Scientist: The residue that catches my eye is a glutamate on a helix of the target, with its acidic side chain facing the binder. The target is a flavodoxin domain-containing protein from Weissella confusa, possibly just one domain of it, and the binder is a nanobody.

The target sequence: MSAVIIYDTKYGHTATYANWIADELHISKYRLDEIGALDLSTYDTIIFGGPIFNGRIKIANLINSELANLNACEIIFFSVGLHPIDRDYFSSICTQNFDYPAQQRVHFYQLQGAVNPENLNGGIG

The starting nanobody: QVQLVESGGGLVQPGRSLRLSCAASGYTISSAAMAWYRQAPGKQRELVASIYGNGNTDYADSVKGRFTISRDNGKNTVYLQMNSLKPEDTAVYYCNVTYRDYWGQGTQVTVSS

Colleague: That is Glu66, numbering straight along each chain, with no antibody scheme for the nanobody. Nothing here is measured: the structures and outcomes are all computed predictions. Each design is compared with the template, meaning the best design so far.

Scientist: The nanobody's Asp101, in CDR3, lies against the target's Gly36 and shares a backbone hydrogen bond with it. Does mutating aspartate 101 to isoleucine improve or worsen predicted binding?

Colleague: It worsens it, and the complex no longer has a reliable pose. A greasy, branched side chain may sit poorly beside this target loop.

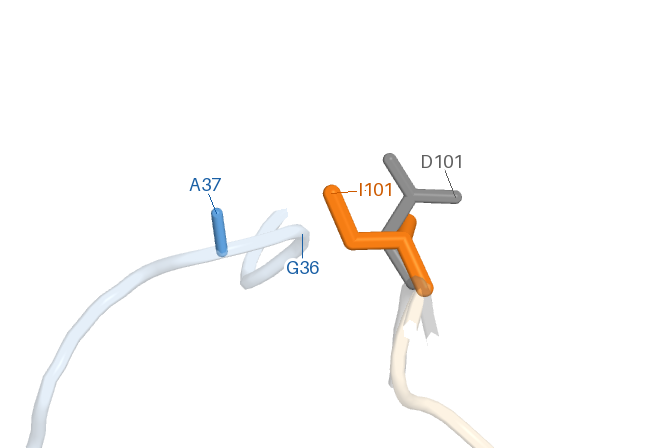
Aspartate 101 to isoleucine near the target's Gly36 and Ala37, with the old side chain gray, the new one orange and target residues blue. The close-ups each come from a single predicted structure, whose polar contacts are dashed; the description keeps to bonds found in a majority of the models.

Scientist: Ser31 in CDR1 touches the target's Asn64 and hydrogen bonds to its Asp99. Is predicted binding lower or higher after serine 31 to arginine?

Colleague: Essentially the same, so the template stays. Arginine gives up both contacts and rests on the target's Pro101, apparently an even trade.

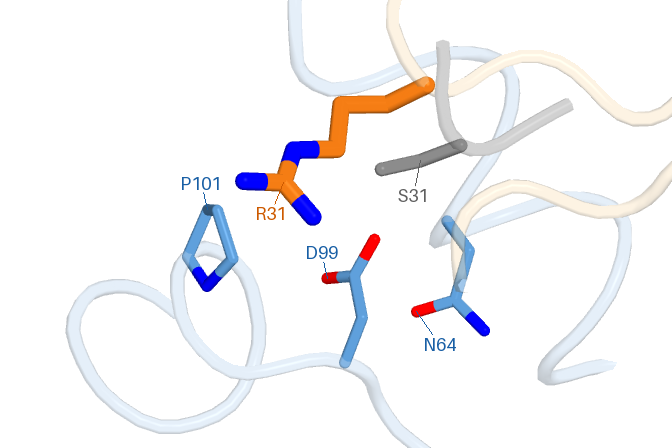
Serine 31 to arginine, with the target's Asn64, Asp99 and Pro101.

Scientist: Ala33 in CDR1 touches the target's Asn61, and its backbone hydrogen bonds to Ser65. With alanine 33 to proline, would the modelled nanobody hold on more firmly?

Colleague: No, less firmly, and its placement becomes uncertain. Proline has no backbone NH to donate and restricts the chain's shape, either of which could spoil the bond to Ser65.

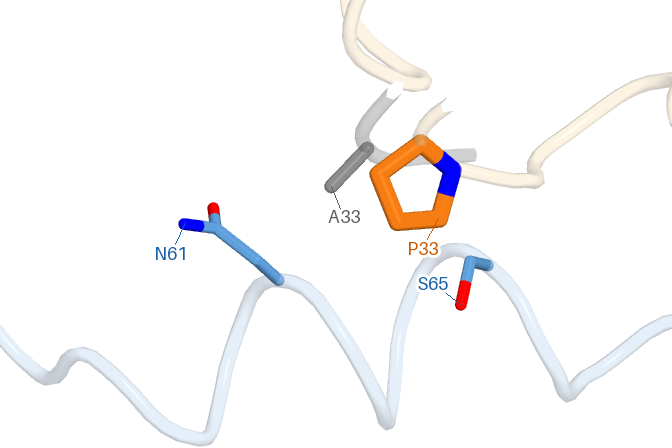
Alanine 33 to proline beside the target's Asn61 and Ser65.

Scientist: Arg100 in CDR3 touches the target's Ile35 and Glu66, forms a salt bridge with that glutamate, and hydrogen bonds to the backbone of Gly36 and Leu38. Does arginine 100 to asparagine push the predicted affinity up or down?

Colleague: Down, with no trustworthy pose. Arginine links the target's loop to its helix, and asparagine, though polar, is probably too short to reach both.

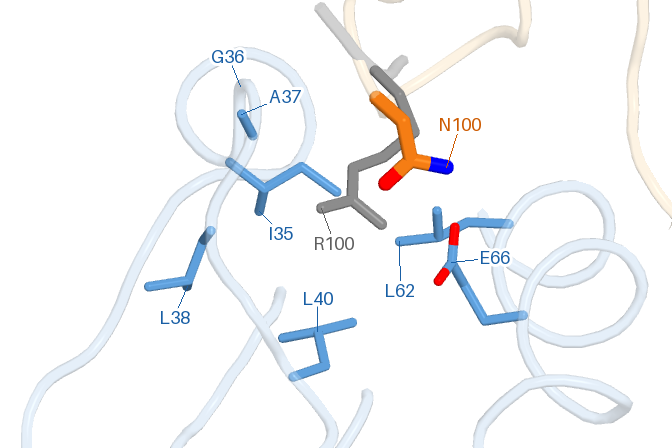
Arginine 100 to asparagine, laid onto the template's pose, near the target's Ile35, Gly36, Leu38 and Glu66.

Scientist: Tyr52 in CDR2 leans on the target's Asn61. Would tyrosine 52 to phenylalanine make the nanobody a worse or better binder in the prediction?

Colleague: Neither, and the template is unchanged. Phenylalanine makes no consistent contact with the target, which suggests that the contact with Asn61 contributes little.

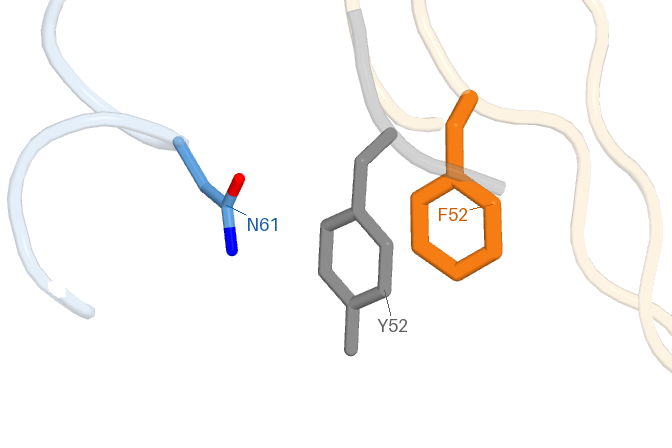
Tyrosine 52 to phenylalanine, with the target's Asn61.

Scientist: Tyr102 in CDR3 rests on the target's Ala37. Can you tell me whether tyrosine 102 to phenylalanine improves or worsens predicted binding?

Colleague: It improves it, and this design becomes the template. The ring still covers Ala37, whose methyl group offers nothing for a hydroxyl to bond with. Elsewhere, the nanobody's Asp101 now touches Ala37, Tyr52 leaves Asn61, and Ser31 swaps its hydrogen bond to the target's Asp99 for one to the Asn64 backbone. The gain may partly reflect that resettling.

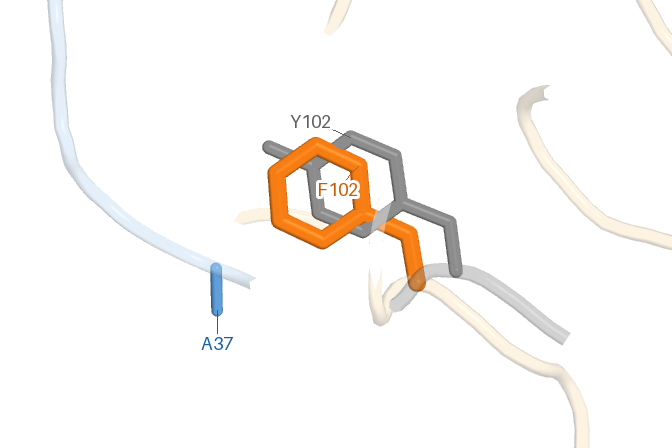
Tyrosine 102 to phenylalanine beside the target's Ala37.

Scientist: With Phe102 in place, Arg100 still spans the target's loop and Glu66. Is computed binding lower or higher after arginine 100 to leucine?

Colleague: Much lower, and no dependable pose emerges. Leucine might touch Ile35, but its side chain cannot hydrogen bond to the loop backbone or the glutamate.

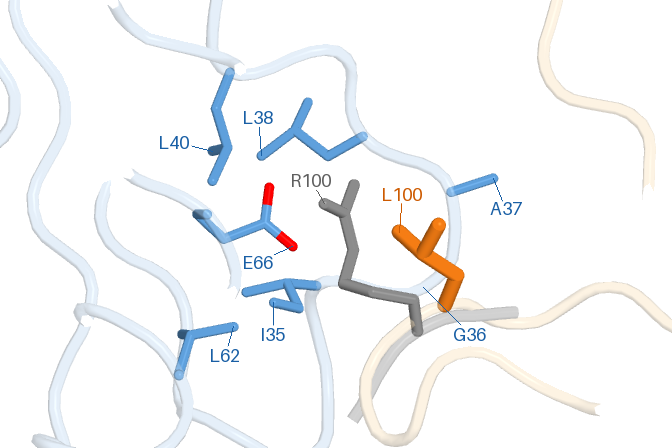
Arginine 100 to leucine, laid onto the template's pose, near the target's Ile35, Gly36, Leu38 and Glu66.

Scientist: Suppose those same contacts pass to a large ring, with arginine 100 to tryptophan. Is the nanobody expected to hold on more firmly?

Colleague: No, far less firmly, without a clear position on the target. Tryptophan has an NH to donate, but its rigid bulk probably cannot fit where the slender arginine does.

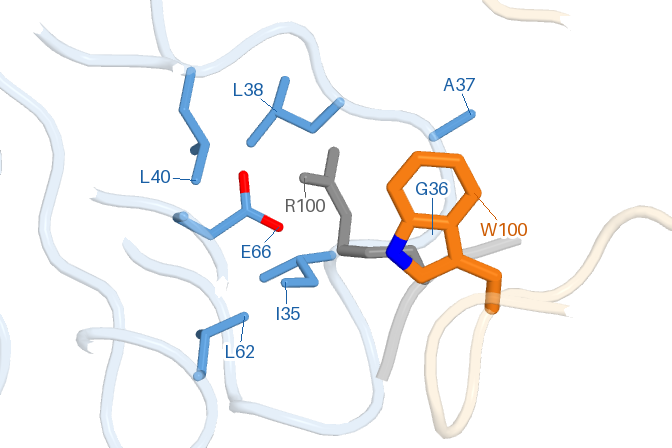
Arginine 100 to tryptophan, overlaid on the template's pose, with the target's Ile35 to Leu38 and Glu66.

Scientist: Tyr27 in CDR1 hydrogen bonds to the target's Glu66 and lies against both it and Asn69. I'd welcome your opinion on whether tyrosine 27 to histidine pushes the predicted affinity up or down.

Colleague: Down. Histidine touches and hydrogen bonds to Asn69 but loses Glu66, and the nanobody's Ser31 loses its bond to the Asn64 backbone. It seems to take tyrosine's length to reach the glutamate.

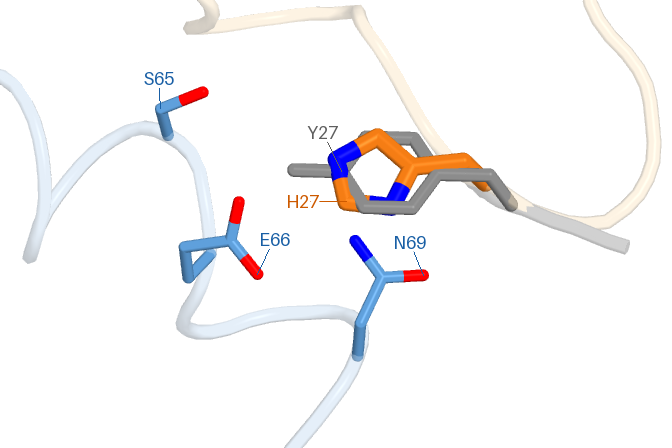
Tyrosine 27 to histidine, with the target's Ser65, Glu66 and Asn69.

Scientist: Consider Arg100's hydrogen bonds to the target's Gly36 and Leu38. Hypothetically, would arginine 100 to serine make predicted binding worse or better?

Colleague: Much worse, and the pose is unresolved. Serine's hydroxyl stays close to its own backbone, presumably leaving both the loop and Glu66 out of reach.

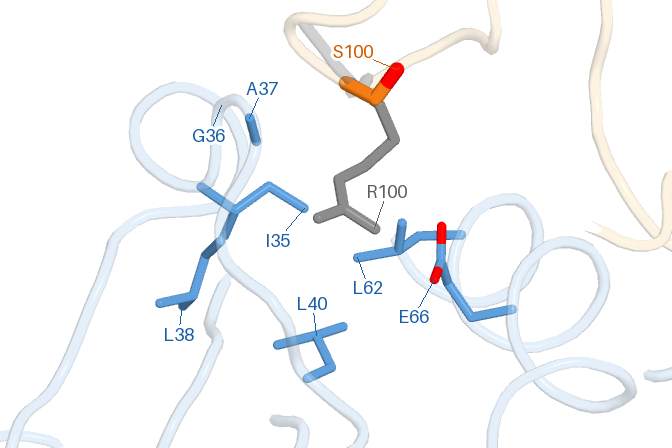
Arginine 100 to serine, laid onto the template's pose, near the target's Gly36, Leu38 and Glu66.

Scientist: Ala32 in CDR1 sits against the target's Ser65. Does alanine 32 to tyrosine improve or worsen modelled binding?

Colleague: It worsens it greatly, leaving no convincing arrangement of the two proteins. This part of CDR1 runs close to the helix, so there is probably no room for a ring.

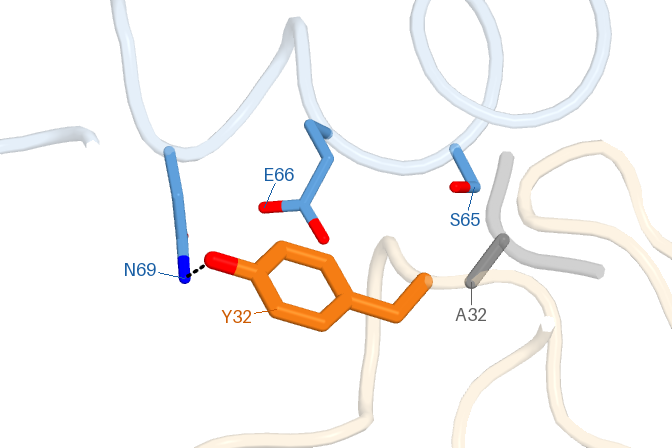
Alanine 32 to tyrosine, with the target's Ser65, Glu66 and Asn69.

Scientist: Arg100 pairs its positive charge with the target's Glu66. Is predicted binding lower or higher after arginine 100 to glutamate?

Colleague: Far lower, with no settled pose. The mutation would put an acid beside another acid and near backbone oxygens that need a hydrogen bond donor, so repulsion is a likely cause.

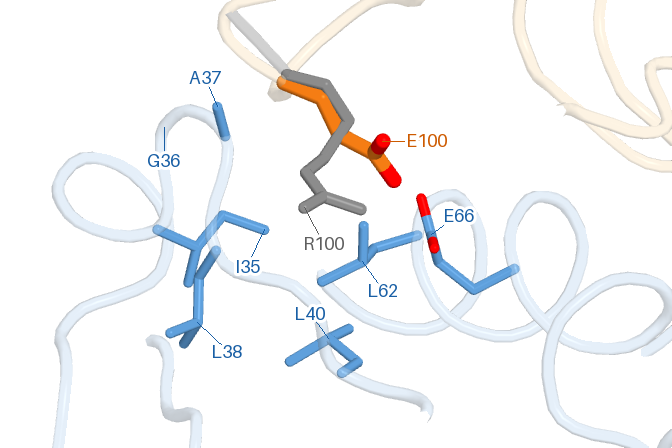
Arginine 100 to glutamate, overlaid on the template's pose, near the target's Gly36, Leu38 and Glu66.

Scientist: And with arginine 100 to histidine, in that same spot between the target's loop and Glu66, would the modelled hold be firmer?

Colleague: No, about as firm as before, so the template keeps arginine. Histidine hydrogen bonds to the Gly36 backbone and to Glu66, though the salt bridge and the contacts with Ile35 and Leu38 go. The nanobody's Ser31 moves its bond from the Asn64 backbone to that of Ala68, Tyr99 gains Ser65, and Asp101 leaves Ala37. I infer that linking loop and helix matters more than the salt bridge itself.

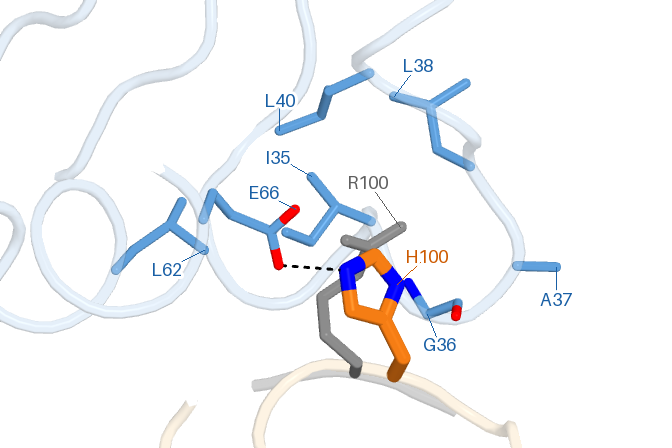
Arginine 100 to histidine, with the target's Ile35, Gly36, Leu38 and Glu66.

Scientist: Thr28 in CDR1 touches the target's Ala68, and its backbone hydrogen bonds to Asn69. Does threonine 28 to aspartate send the predicted affinity up or down?

Colleague: Up, and Asp28 joins Phe102 in the template. Aspartate keeps both contacts, while Ser31 gains a hydrogen bond to the Ala68 backbone and Asp101 loses its contact with Ala37. Aspartate may help CDR1 settle against the end of the helix, but its own contacts do not explain the gain.

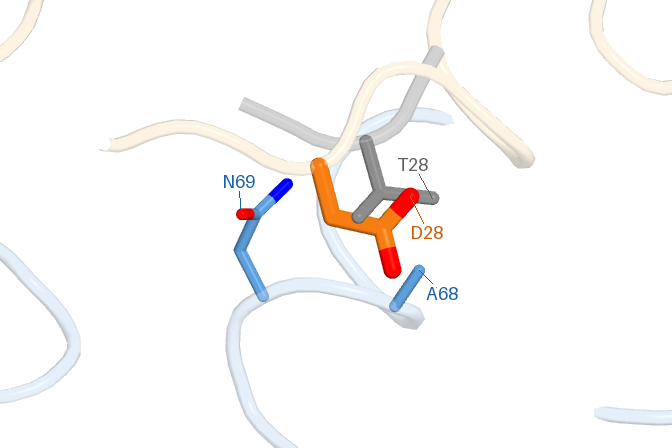
Threonine 28 to aspartate beside the target's Ala68 and Asn69.

Scientist: In this template, Ser31 hydrogen bonds to the backbone of the target's Ser65 and Ala68. Would serine 31 to threonine make expected binding worse or better?

Colleague: Better, and Thr31 is carried forward too. It keeps both bonds, adds one to the Asn64 backbone and presses against Ala68. Threonine retains the hydroxyl, and its extra methyl group may steady it while adding a little nonpolar contact.

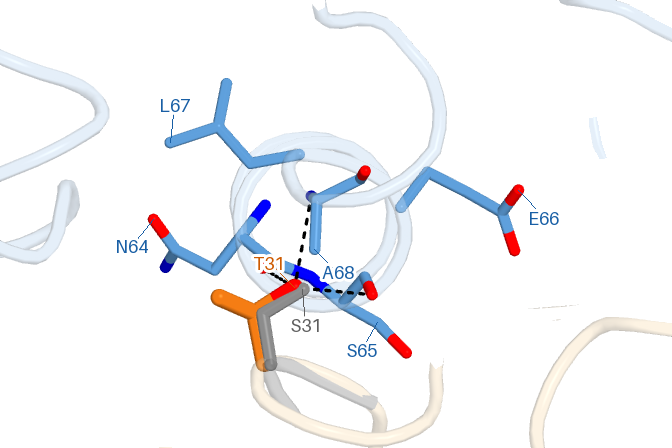
Serine 31 to threonine beside the target's Asn64 to Ala68.

Scientist: Arg100 still contacts the target's Ile35, Gly36, Leu38 and Glu66. Can you tell me whether arginine 100 to tyrosine improves or worsens predicted binding?

Colleague: It worsens it sharply, and the nanobody cannot be placed with confidence. Histidine's small ring can bond in two directions, whereas tyrosine's larger one, with a single hydroxyl at its tip, probably has the wrong shape.

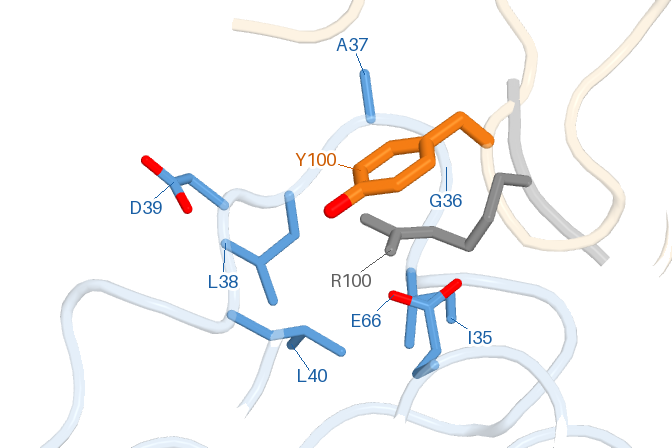
Arginine 100 to tyrosine, laid onto the template's pose, near the target's Ile35 to Leu40 and Glu66.

Scientist: Asp101 still touches the target's Gly36 and bonds to it backbone to backbone. Is computed binding lower or higher after aspartate 101 to tyrosine?

Colleague: Much lower. Yet tyrosine keeps both contacts with Gly36, and the nanobody's Tyr99 even gains one with the target's Leu32. The contacts do not account for this drop.

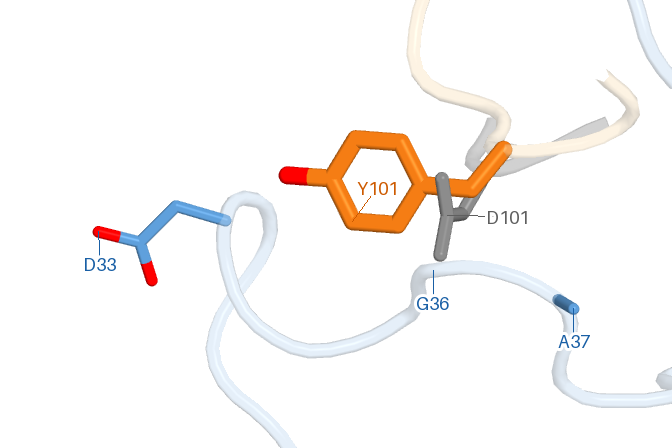
Aspartate 101 to tyrosine, with the target's Asp33, Gly36 and Ala37.

Scientist: Tyr99 in CDR3 now lies across the target's Asn61, Leu62 and Ser65. With tyrosine 99 to valine, is the nanobody predicted to hold on more firmly?

Colleague: No, less firmly. Valine reaches Asn61 and Leu62 but not Ser65, and the nanobody's Ala32 loses its backbone hydrogen bond with Ser65. The broad ring probably covers more of the helix and helps seat CDR1 next to it.

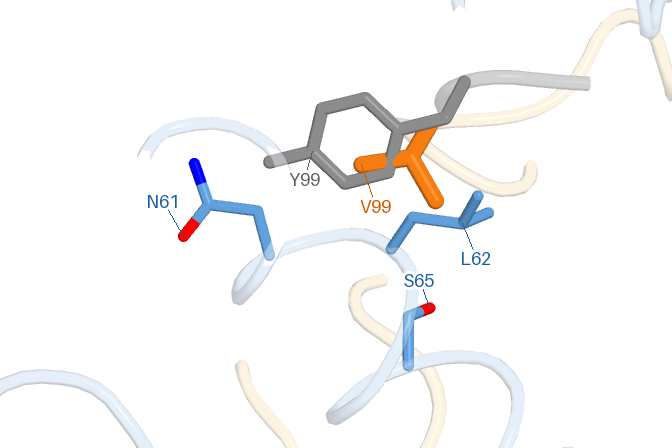
Tyrosine 99 to valine, with the target's Asn61, Leu62 and Ser65.

Scientist: Take Asp101 against the target's Gly36 again. Does aspartate 101 to phenylalanine push the predicted affinity up or down?

Colleague: Far down, with no reliable pose. Isoleucine, tyrosine and phenylalanine are all bulkier and less polar than aspartate, so its size or charge may matter, perhaps for the shape of CDR3.

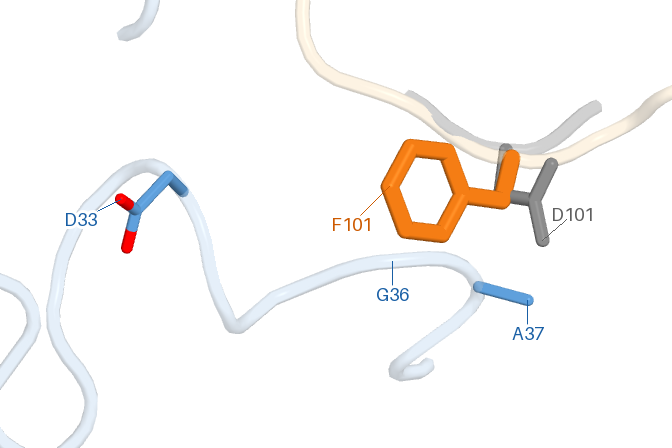
Aspartate 101 to phenylalanine, with the target's Asp33, Gly36 and Ala37.

Scientist: Which design comes out best overall?

Colleague: The one combining tyrosine 102 to phenylalanine, threonine 28 to aspartate and serine 31 to threonine. It is predicted to bind far better than the start, and its modelled interface is well defined.

Its sequence: QVQLVESGGGLVQPGRSLRLSCAASGYDISTAAMAWYRQAPGKQRELVASIYGNGNTDYADSVKGRFTISRDNGKNTVYLQMNSLKPEDTAVYYCNVTYRDFWGQGTQVTVSS

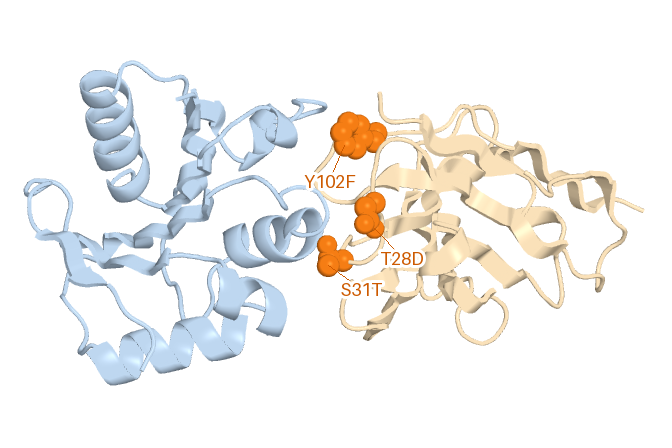
The whole final complex, with the target pale blue, the nanobody pale orange and the side chains that differ from the start as orange spheres.

Scientist: So what does this target want from a binder?

Colleague: The predictions favor a binder that links the target's Gly36 to Leu38 loop with the helix carrying Glu66. Nanobody position 100 does this with a side chain that hydrogen bonds to both: arginine, or histidine about equally well. Tyrosine at 27 reaches Glu66 as well, tyrosine at 99 covers the helix, and phenylalanine at 102 suits the nonpolar Ala37. Aspartate is preferred at 101, where the backbone pairs with Gly36.

Along CDR1, they favor compact residues that allow hydrogen bonds involving backbone: aspartate at 28, threonine at 31, and alanine at 32 and 33 beside Ser65. Position 52 appears to contribute little. They argue against a large ring at 32, proline at 33, bulky hydrophobic residues at 101, shorter side chains at 27 and 99, and, at 100, short polar, purely hydrophobic, acidic or large aromatic ones.